Client: What is the target, and where does the antibody sit on it?

Consultant: It is a helix-hairpin-helix domain-containing protein from Dysosmobacter sp., possibly just one domain. The site spans helical stretches and neighbouring loops. All structures and binding effects here are computed, not measured, and may be mistaken.

Client: The target sequence is: MGKRIAAVMEALGIRQVSDLVGRDPEELYRQECLLKGFQEDRCALYVWRTAVYYAEHPEPEAEKLKWWHWKDRPYPPAKEGEQP

The starting antibody Fv is: VH: EVKLLESGPGLVQPSQTLSLTCTVSGFSLTNYIVSWVRQPPGKGLEWIAAIWSDGDKLYNSALKSRLSINRDTSKSQVFLKMNSLQTEDTAIYFCTRGGGGSPLYYWGPGTMVTVSS VL: DIQMTQSPPSLSASLGDKVTITCQASQDVLQVLAWYQQKPGKAPRQLIRYASELALGTPSRFSGSGSGRDFSFSISNVASEDIASYYCLQIYSDLTFGAGTKLEIK

Folding the sequences together gives this model.
Amino acid sequence: MGKRIAAVMEALGIRQVSDLVGRDPEELYRQECLLKGFQEDRCALYVWRTAVYYAEHPEPEAEKLKWWHWKDRPYPPAKEGEQP
Amino acid sequence: EVKLLESGPGLVQPSQTLSLTCTVSGFSLTNYIVSWVRQPPGKGLEWIAAIWSDGDKLYNSALKSRLSINRDTSKSQVFLKMNSLQTEDTAIYFCTRGGGGSPLYYWGPGTMVTVSS
Amino acid sequence: DIQMTQSPPSLSASLGDKVTITCQASQDVLQVLAWYQQKPGKAPRQLIRYASELALGTPSRFSGSGSGRDFSFSISNVASEDIASYYCLQIYSDLTFGAGTKLEIK
């Protein structure tokens, strides 16, 4: 379990938070699912959105660190500003 | 036991539409990713398309304009359609399922499709 | 789209040899790469996942290495049952196979 998760993260080039900068959460989710051979629950996509947001914002908003914030909101946002 | 079985027309003419069916057993289509892969005689493997457990679809970009993947989860069937067939589309077409840490883990025996006038 | 350049297209080896097959990706695919074996008349089977991890049931004489764009696959102590074609597969963006390497025993 833990070894399999670490192997997938390593395969995706993620060893530390800074490795998430510039990554696309949709791609990360797709790649994770393909590497595992099954589709993860969509919450995993929301967690990817949260993680990349966190990595790209030195002073993140507390609300945007909650994975459920990203359930119906893509990251990066479709339009400019604070509205996702 | 996980099984996948391809069925198709065998021989088709150029410009026609190919219709293939993959009938699966031993698992639910709502739990796994299913793909189509083809192999021209004497040549290498080419991934064509996938349908995800939630019904989302992914296509080989070079073929996307000619492809449609669909499924009927109640009949345990995945369908592939490819329009505007040419002789270069002659190949064995495999149906595959993800598993074992692989997107292409379980394979059907394949079905031969020959595109010829 | 990502292209995978696999070489050599064919190999002839003696029993007990070590052989090496390479794949080069047209862009960085990290370690999101697998190796498949296809014996004549059979469906392919995954041997290596995540560039270097042995898949379940893969003998330890098989190995994979590499990251980014350059990948290698090796068979040490080649046996008669290794007569097959071998393919790399990138899963980073879409799925793209290399052209394959046919291994024969001389």
């Amino acid at each position: 379990m833990g070894k399999r998760i670490a192997a997938v993260m390593e395969a995706l080039g993620i060893r530390q938070v800074s490795d998430l900068v510039g990554r696309d959460p949709e791609e990360l989710y797709r790649q994770e699912c393909l590497l595992k051979g099954f589709q993860e629950d969509r919450c995993a996509l929301y967690v990817w959105r949260t993680a990349v947001y966190y990595a790209e914002h030195p002073e993140p908003e507390a609300e945007k660190l909650k994975w459920w914030h990203w359930k119906d909101r893509p990251y990066p946002p479709a339009k400019e500003g604070e509205q996702p | 036991e996980v099984k996948l079985l391809e069925s198709g027309p065998g021989l088709v003419q150029p410009s026609q539409t190919l219709s293939l069916t993959c009938t699966v057993s031993g698992f639910s289509l709502t739990n796994y990713i299913v793909s189509w892969v083809r192999q021209p005689p004497g040549k290498g493997l080419e991934w064509i398309a996938a349908i995800w457990s939630d019904g989302d679809k992914l296509y080989n970009s070079a073929l996307k304009s000619r492809l449609s993947i669909n499924r009927d989860t109640s009949k345990s069937q995945v369908f592939l359609k490819m329009n505007s067939l040419q002789t270069e589309d002659t190949a064995i077409y495999f149906c595959t399922r993800g598993g074992g840490g692989s997107p292409l883990y379980y394979w059907g025996p394949g079905t031969m499709v020959t595109v010829s006038s | 789209d990502i292209q995978m350049t696999q070489s050599p297209p064919s190999l002839s080896a003696s029993l007990g040899d070590k052989v090496t097959i390479t794949c080069q990706a047209s862009q960085d695919v990290l370690q999101v790469l697998a190796w498949y074996q296809q014996k004549p008349g059979k469906a392919p089977r995954q041997l290596i996942r995540y560039a270097s991890e042995l898949a379940l049931g893969t003998p330890s004489r098989f190995s994979g290495s590499g990251s980014g764009r350059d990948f290698s696959f090796s068979i040490s102590n080649v046996a008669s049952e290794d007569i097959a074609s071998y393919y790399c597969l990138q899963i980073y963006s879409d799925l793209t196979f290399g052209a394959g390497t046919k291994l024969e025993i001389k």

Consultant: Numbering runs sequentially along each chain, not by an antibody scheme. Each mutant is compared with the template, the best design so far.

Client: What does heavy-chain Gly101Val do?

Consultant: It ties with the template in silico and is not kept. In CDR-H3, glycine grazes target Leu35 and Lys36, while valine meets Arg4 and forms a backbone hydrogen bond with Lys36. However, heavy-chain Gly99 loses its bond to target Gly37, and heavy-chain Pro103 leaves target Leu34. Gains and losses seem to cancel.

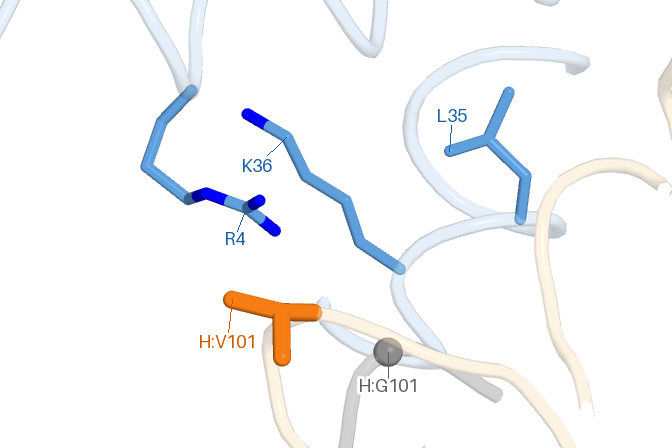
Heavy-chain Gly101Val near target Arg4, Leu35 and Lys36, with the old side chain gray, the new one orange and target residues blue. Only one of the repeated predictions is pictured each time, with dashes for its possible hydrogen bonds; the discussion ignores those that don't recur across predictions.

Client: And heavy-chain Pro103Tyr with light-chain Val32Ile and Ile91Asn?

Consultant: That mutant underperforms badly in silico. The original residues cover target Leu34 and Leu35; afterwards, no reliable binding arrangement emerges. Added bulk or polarity may disrupt this hydrophobic patch, but no single substitution can be blamed.

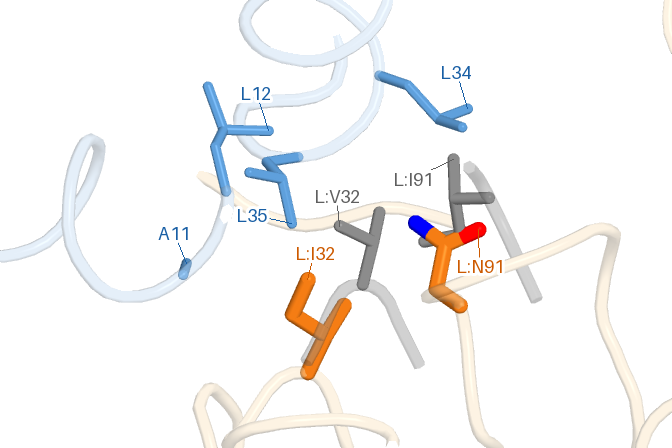
Light-chain Val32Ile and Ile91Asn with target Ala11, Leu12, Leu34 and Leu35.

Client: What about light-chain Leu30Tyr?

Consultant: It outperforms the template in silico and replaces it. Leucine in CDR-L1 rests against target Leu12; tyrosine keeps that contact and reaches Gly13 and Arg23. The broader ring probably covers more surface, outweighing lost contacts elsewhere with target Val8 and Leu34.

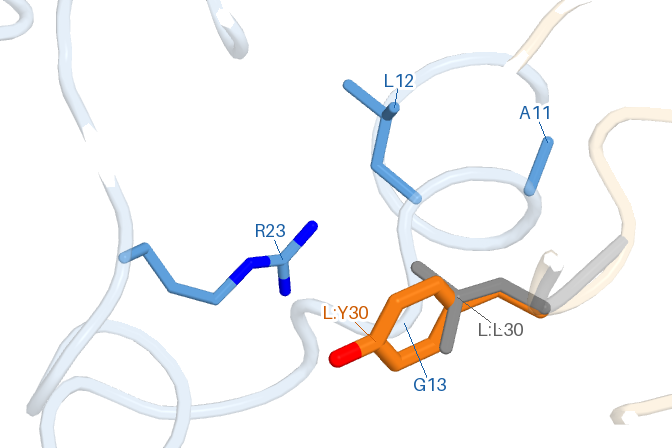
Light-chain Leu30Tyr beside target Ala11, Leu12, Gly13 and Arg23.

Client: How does heavy-chain Gly99Lys fare?

Consultant: In silico it underperforms, so glycine stays. Glycine brushes target Gly37, and lysine only skims Lys36 and Gly37. Heavy-chain Gly101 gains a backbone bond to target Lys36, while light-chain Tyr50 loses its bond to target Leu35. A long, positive side chain may be unwelcome beside another lysine.

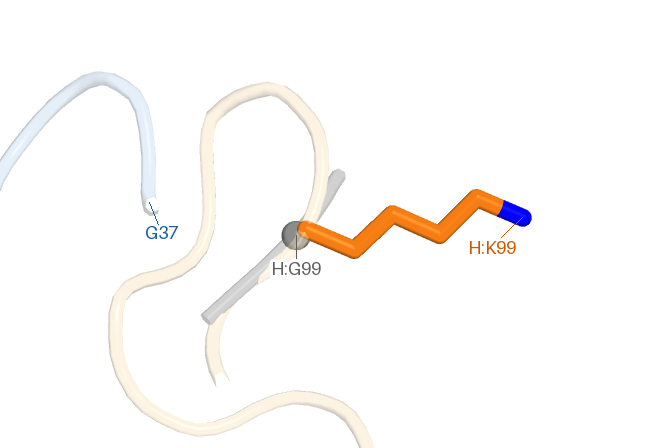
Heavy-chain Gly99Lys near target Gly37.

Client: And heavy-chain Trp52His?

Consultant: It underperforms by a wide margin in silico. This CDR-H2 tryptophan spans target Arg30, Cys33, Leu34 and Gln39, whereas histidine leaves the complex without a dependable model. The smaller, more polar ring presumably cannot fill that space.

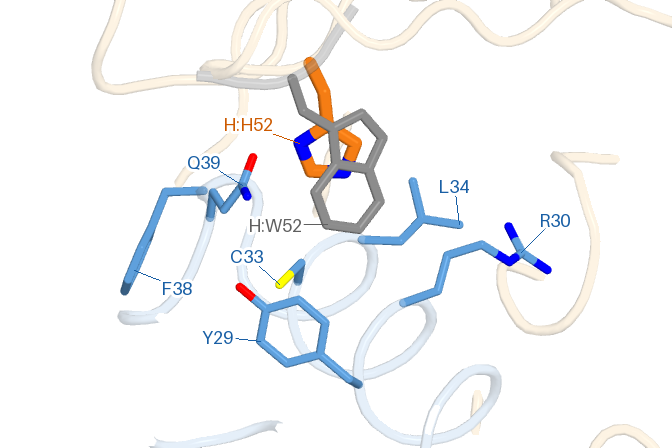
Heavy-chain Trp52His among target Tyr29, Arg30, Cys33, Leu34, Phe38 and Gln39.

Client: What of heavy-chain Asp54Gln and Gly101Ile with light-chain Tyr50Ile?

Consultant: The combination underperforms in silico and is dropped. In the template, heavy-chain Asp54 hydrogen-bonds to target Gln39, heavy-chain Gly101 lies near target Lys36, and light-chain Tyr50 covers target Ala7, Ala11 and Leu35. The mutant's placement is too uncertain to show which change hurts.

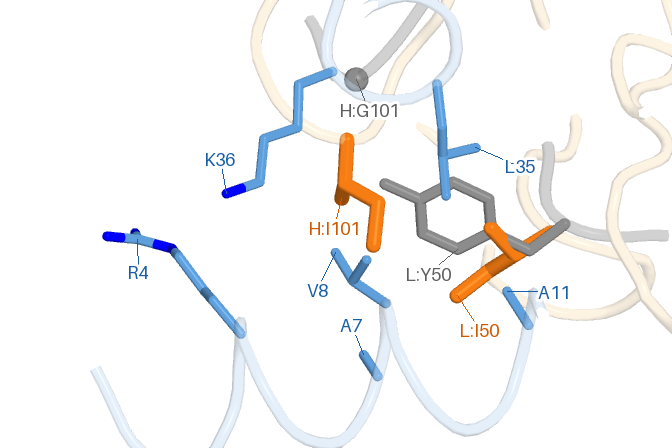
Light-chain Tyr50Ile and heavy-chain Gly101Ile with target Arg4, Ala7, Val8, Ala11, Leu35 and Lys36.

Client: How about light-chain Tyr50Phe, Tyr92Gln and Leu95Phe?

Consultant: This mutant underperforms the template in silico. Light-chain Phe50 keeps the packing but, lacking a hydroxyl, cannot bond to target Leu35's backbone. Light-chain Gln92 retains the backbone bond to target Gln31 but no longer lies against it. Closer contact between light-chain Phe95 and target Leu34 apparently does not compensate, though the effects cannot be separated.

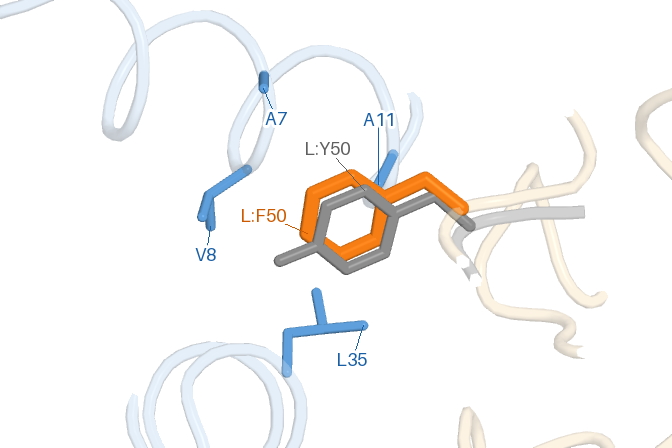
Light-chain Tyr50Phe beside target Ala7, Val8, Ala11 and Leu35.

Client: And heavy-chain Asp54Asn with light-chain Tyr50Trp and Tyr92Arg?

Consultant: The result is level in silico, so the template stands. Heavy-chain Asn54 loses the side-chain hydrogen bond to target Gln39. Light-chain Trp50 adds contact with target Val8, and light-chain Arg92 trades packing against target Gln31 for a salt bridge with Glu27. These changes may offset one another.

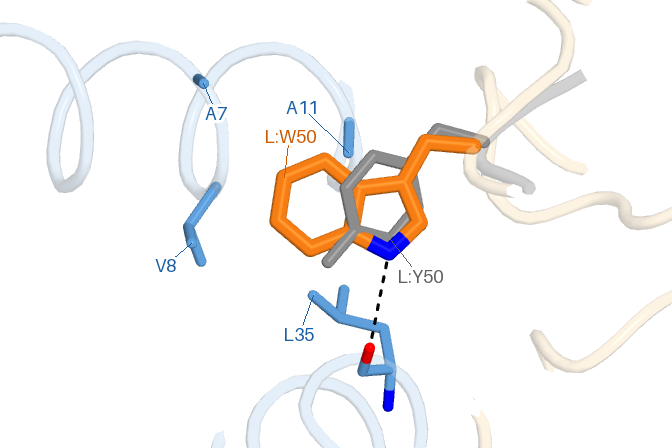
Light-chain Tyr50Trp with target Ala7, Val8, Ala11 and Leu35.

Client: What does light-chain Tyr92Phe do?

Consultant: It outperforms in silico and becomes the template. Both rings, in CDR-L3, lie against target Gln31, and the backbone bond persists. Light-chain Leu95 regains target Leu34, while light-chain Tyr50 loses its hydrogen bond. The hydroxyl at position 92 seems dispensable, but the contacts do not clearly explain the gain.

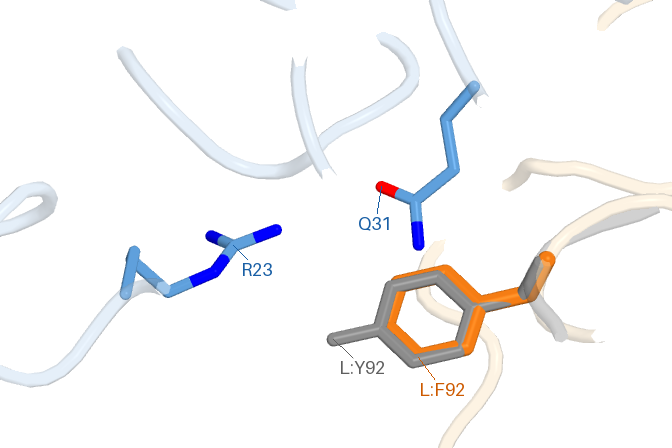
Light-chain Tyr92Phe near target Arg23 and Gln31.

Client: What about heavy-chain Tyr32Asn and Leu58Phe with light-chain Tyr50Trp?

Consultant: Together they outperform the template in silico, and all are kept. Heavy-chain Asn32 gives up tyrosine's contact with target Phe38, while heavy-chain Phe58 settles against target Arg30, which leucine only grazes. Light-chain Trp50 exchanges target Ala11 for Ala7 and Val8 and restores the bond to Leu35's backbone. The larger rings plausibly help, but neither is tested alone.

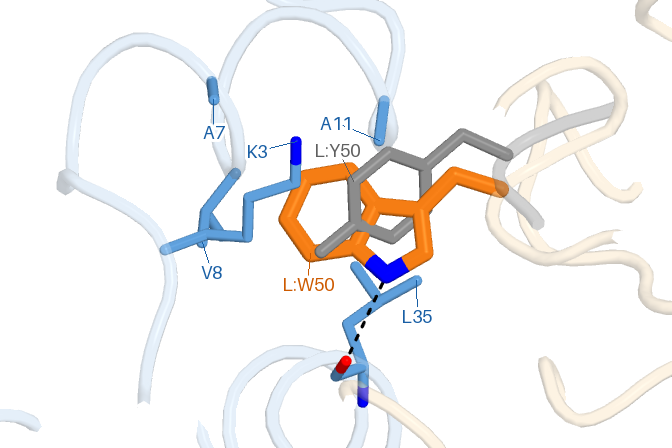
Light-chain Tyr50Trp near target Lys3, Ala7, Val8, Ala11 and Leu35.

Client: And light-chain Arg49Lys?

Consultant: It makes no clear difference in silico, so arginine remains. Neither residue holds a lasting target contact from this framework position, and the charge is unchanged.

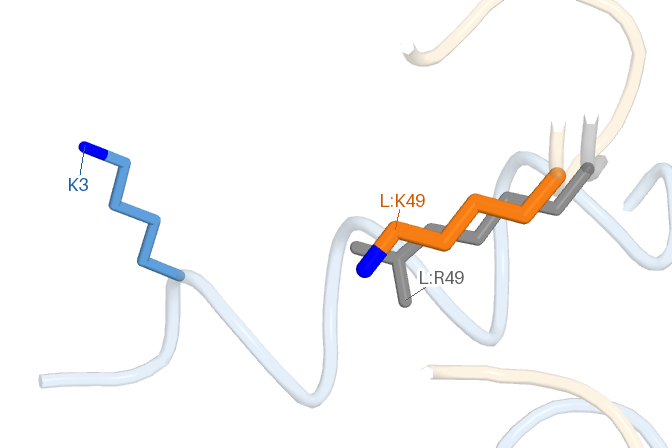
Light-chain Arg49Lys near target Lys3.

Client: How do light-chain Val32Ala and Asp94Gly fare?

Consultant: The pair outperforms in silico, giving a new template. Valine presses against target Leu35, whereas alanine only brushes Ala11 and Leu35, and light-chain Phe92 now reaches target Leu12. Position 94 has no persistent contact either way. Alanine may make room for the ring, although glycine could contribute by changing loop flexibility or charge.

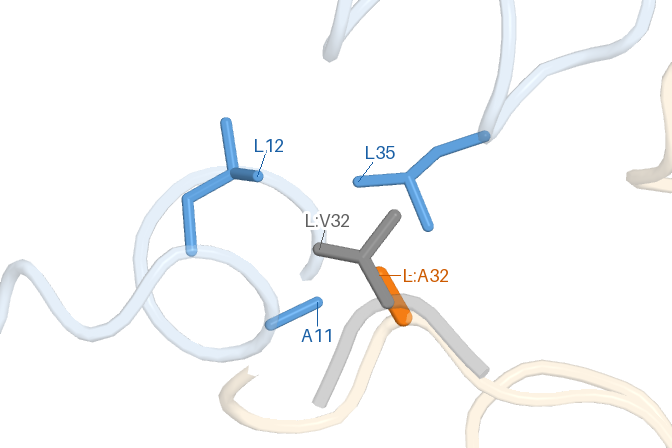
Light-chain Val32Ala with target Ala11, Leu12 and Leu35.

Client: What about light-chain Ala32Asn?

Consultant: Asparagine underperforms in silico, and alanine stays. It replaces alanine's light touch with a hydrogen bond to target Ala11's backbone and closer contact with Leu35, but light-chain Phe92 loses target Leu12. A larger, polar group among these leucines probably costs more than its bond returns.

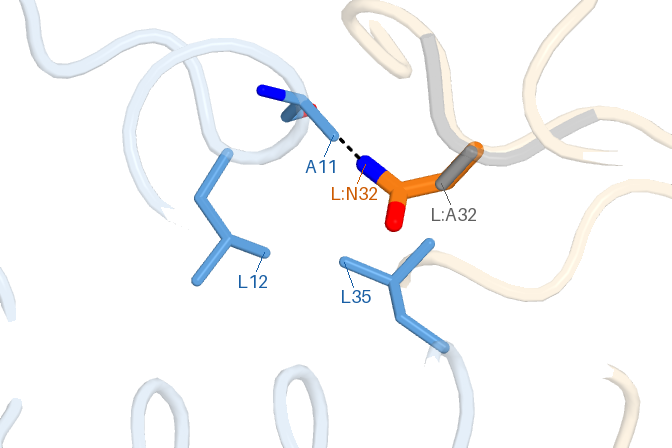
Light-chain Ala32Asn with target Ala11, Leu12 and Leu35.

Client: And heavy-chain Pro103Gly?

Consultant: It underperforms severely in silico. Proline sits against target Leu34; with glycine, no trustworthy complex is predicted. Removing the ring likely sacrifices both hydrophobic contact and CDR-H3 rigidity.

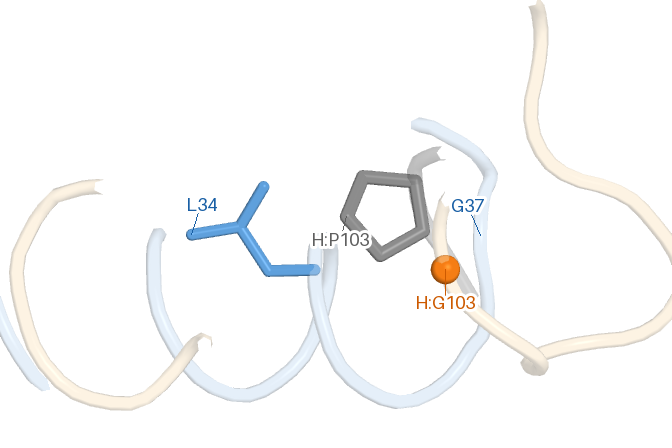
Heavy-chain Pro103Gly, laid onto the earlier design's pose, near target Leu34 and Gly37.

Client: What does light-chain Trp50Val do?

Consultant: In silico it roughly matches the template, which is retained. Tryptophan covers target Ala7, Val8 and Leu35, while valine merely skims Ala11 and Leu35. Light-chain Arg49 takes over the hydrogen bond to target Leu35's backbone, perhaps compensating. A large ring therefore seems optional here.

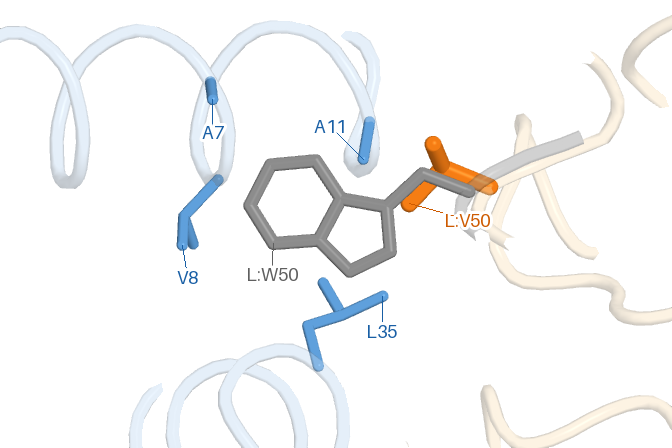
Light-chain Trp50Val beside target Ala7, Val8, Ala11 and Leu35.

Client: And light-chain Ile91Asp?

Consultant: This mutant heavily underperforms in silico. Isoleucine nestles against target Leu34 and Leu35, and aspartate yields no credible placement. Burying a charge against leucines is probably costly, consistent with the poor showing of the mutant containing asparagine here.

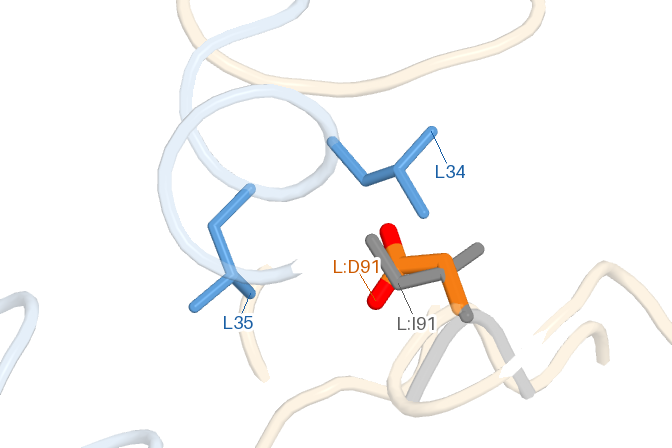
Light-chain Ile91Asp, laid onto the earlier design's pose, with target Leu34 and Leu35.

Client: Which design is best overall?

Consultant: The one carrying heavy-chain Tyr32Asn and Leu58Phe with light-chain Leu30Tyr, Val32Ala, Tyr50Trp, Tyr92Phe and Asp94Gly. It far outperforms the start in silico, with a confidently predicted interface.

Its sequence is: VH: EVKLLESGPGLVQPSQTLSLTCTVSGFSLTNNIVSWVRQPPGKGLEWIAAIWSDGDKFYNSALKSRLSINRDTSKSQVFLKMNSLQTEDTAIYFCTRGGGGSPLYYWGPGTMVTVSS VL: DIQMTQSPPSLSASLGDKVTITCQASQDVYQALAWYQQKPGKAPRQLIRWASELALGTPSRFSGSGSGRDFSFSISNVASEDIASYYCLQIFSGLTFGAGTKLEIK

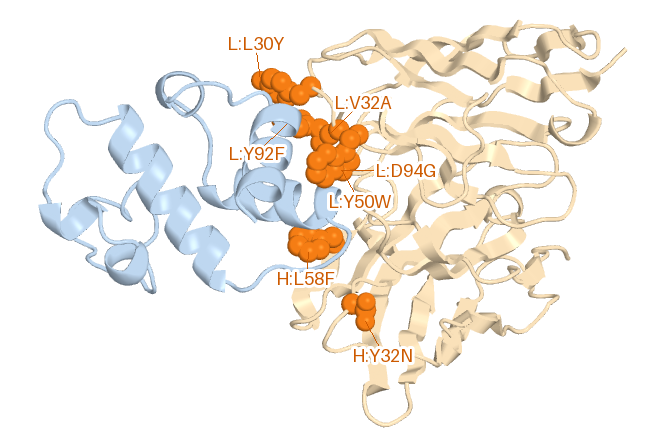
The whole final complex, with the target pale blue, the binder pale orange and side chains that differ from the start as orange spheres.

Client: So what does this target want from a binder?

Consultant: The predictions favor hydrophobic cover for target Leu34 and Leu35, supplied by heavy-chain Trp52 and Pro103 and light-chain Ile91. Around that core, they favor light-chain Tyr30 against target Leu12 and Gly13, and light-chain Phe92 against target Leu12 and Gln31. Heavy-chain Phe58 by target Arg30 and a small light-chain residue 32 also look suitable, though both enter in combinations. Heavy-chain Ser53 and Asp54 provide hydrogen bonds to target Gln39, while light-chain position 50 tolerates tryptophan or valine.

They disfavor shrinking heavy-chain Trp52 or Pro103, lysine at heavy-chain 99, a charge at light-chain 91 and asparagine at light-chain 32, even though that asparagine adds a hydrogen bond.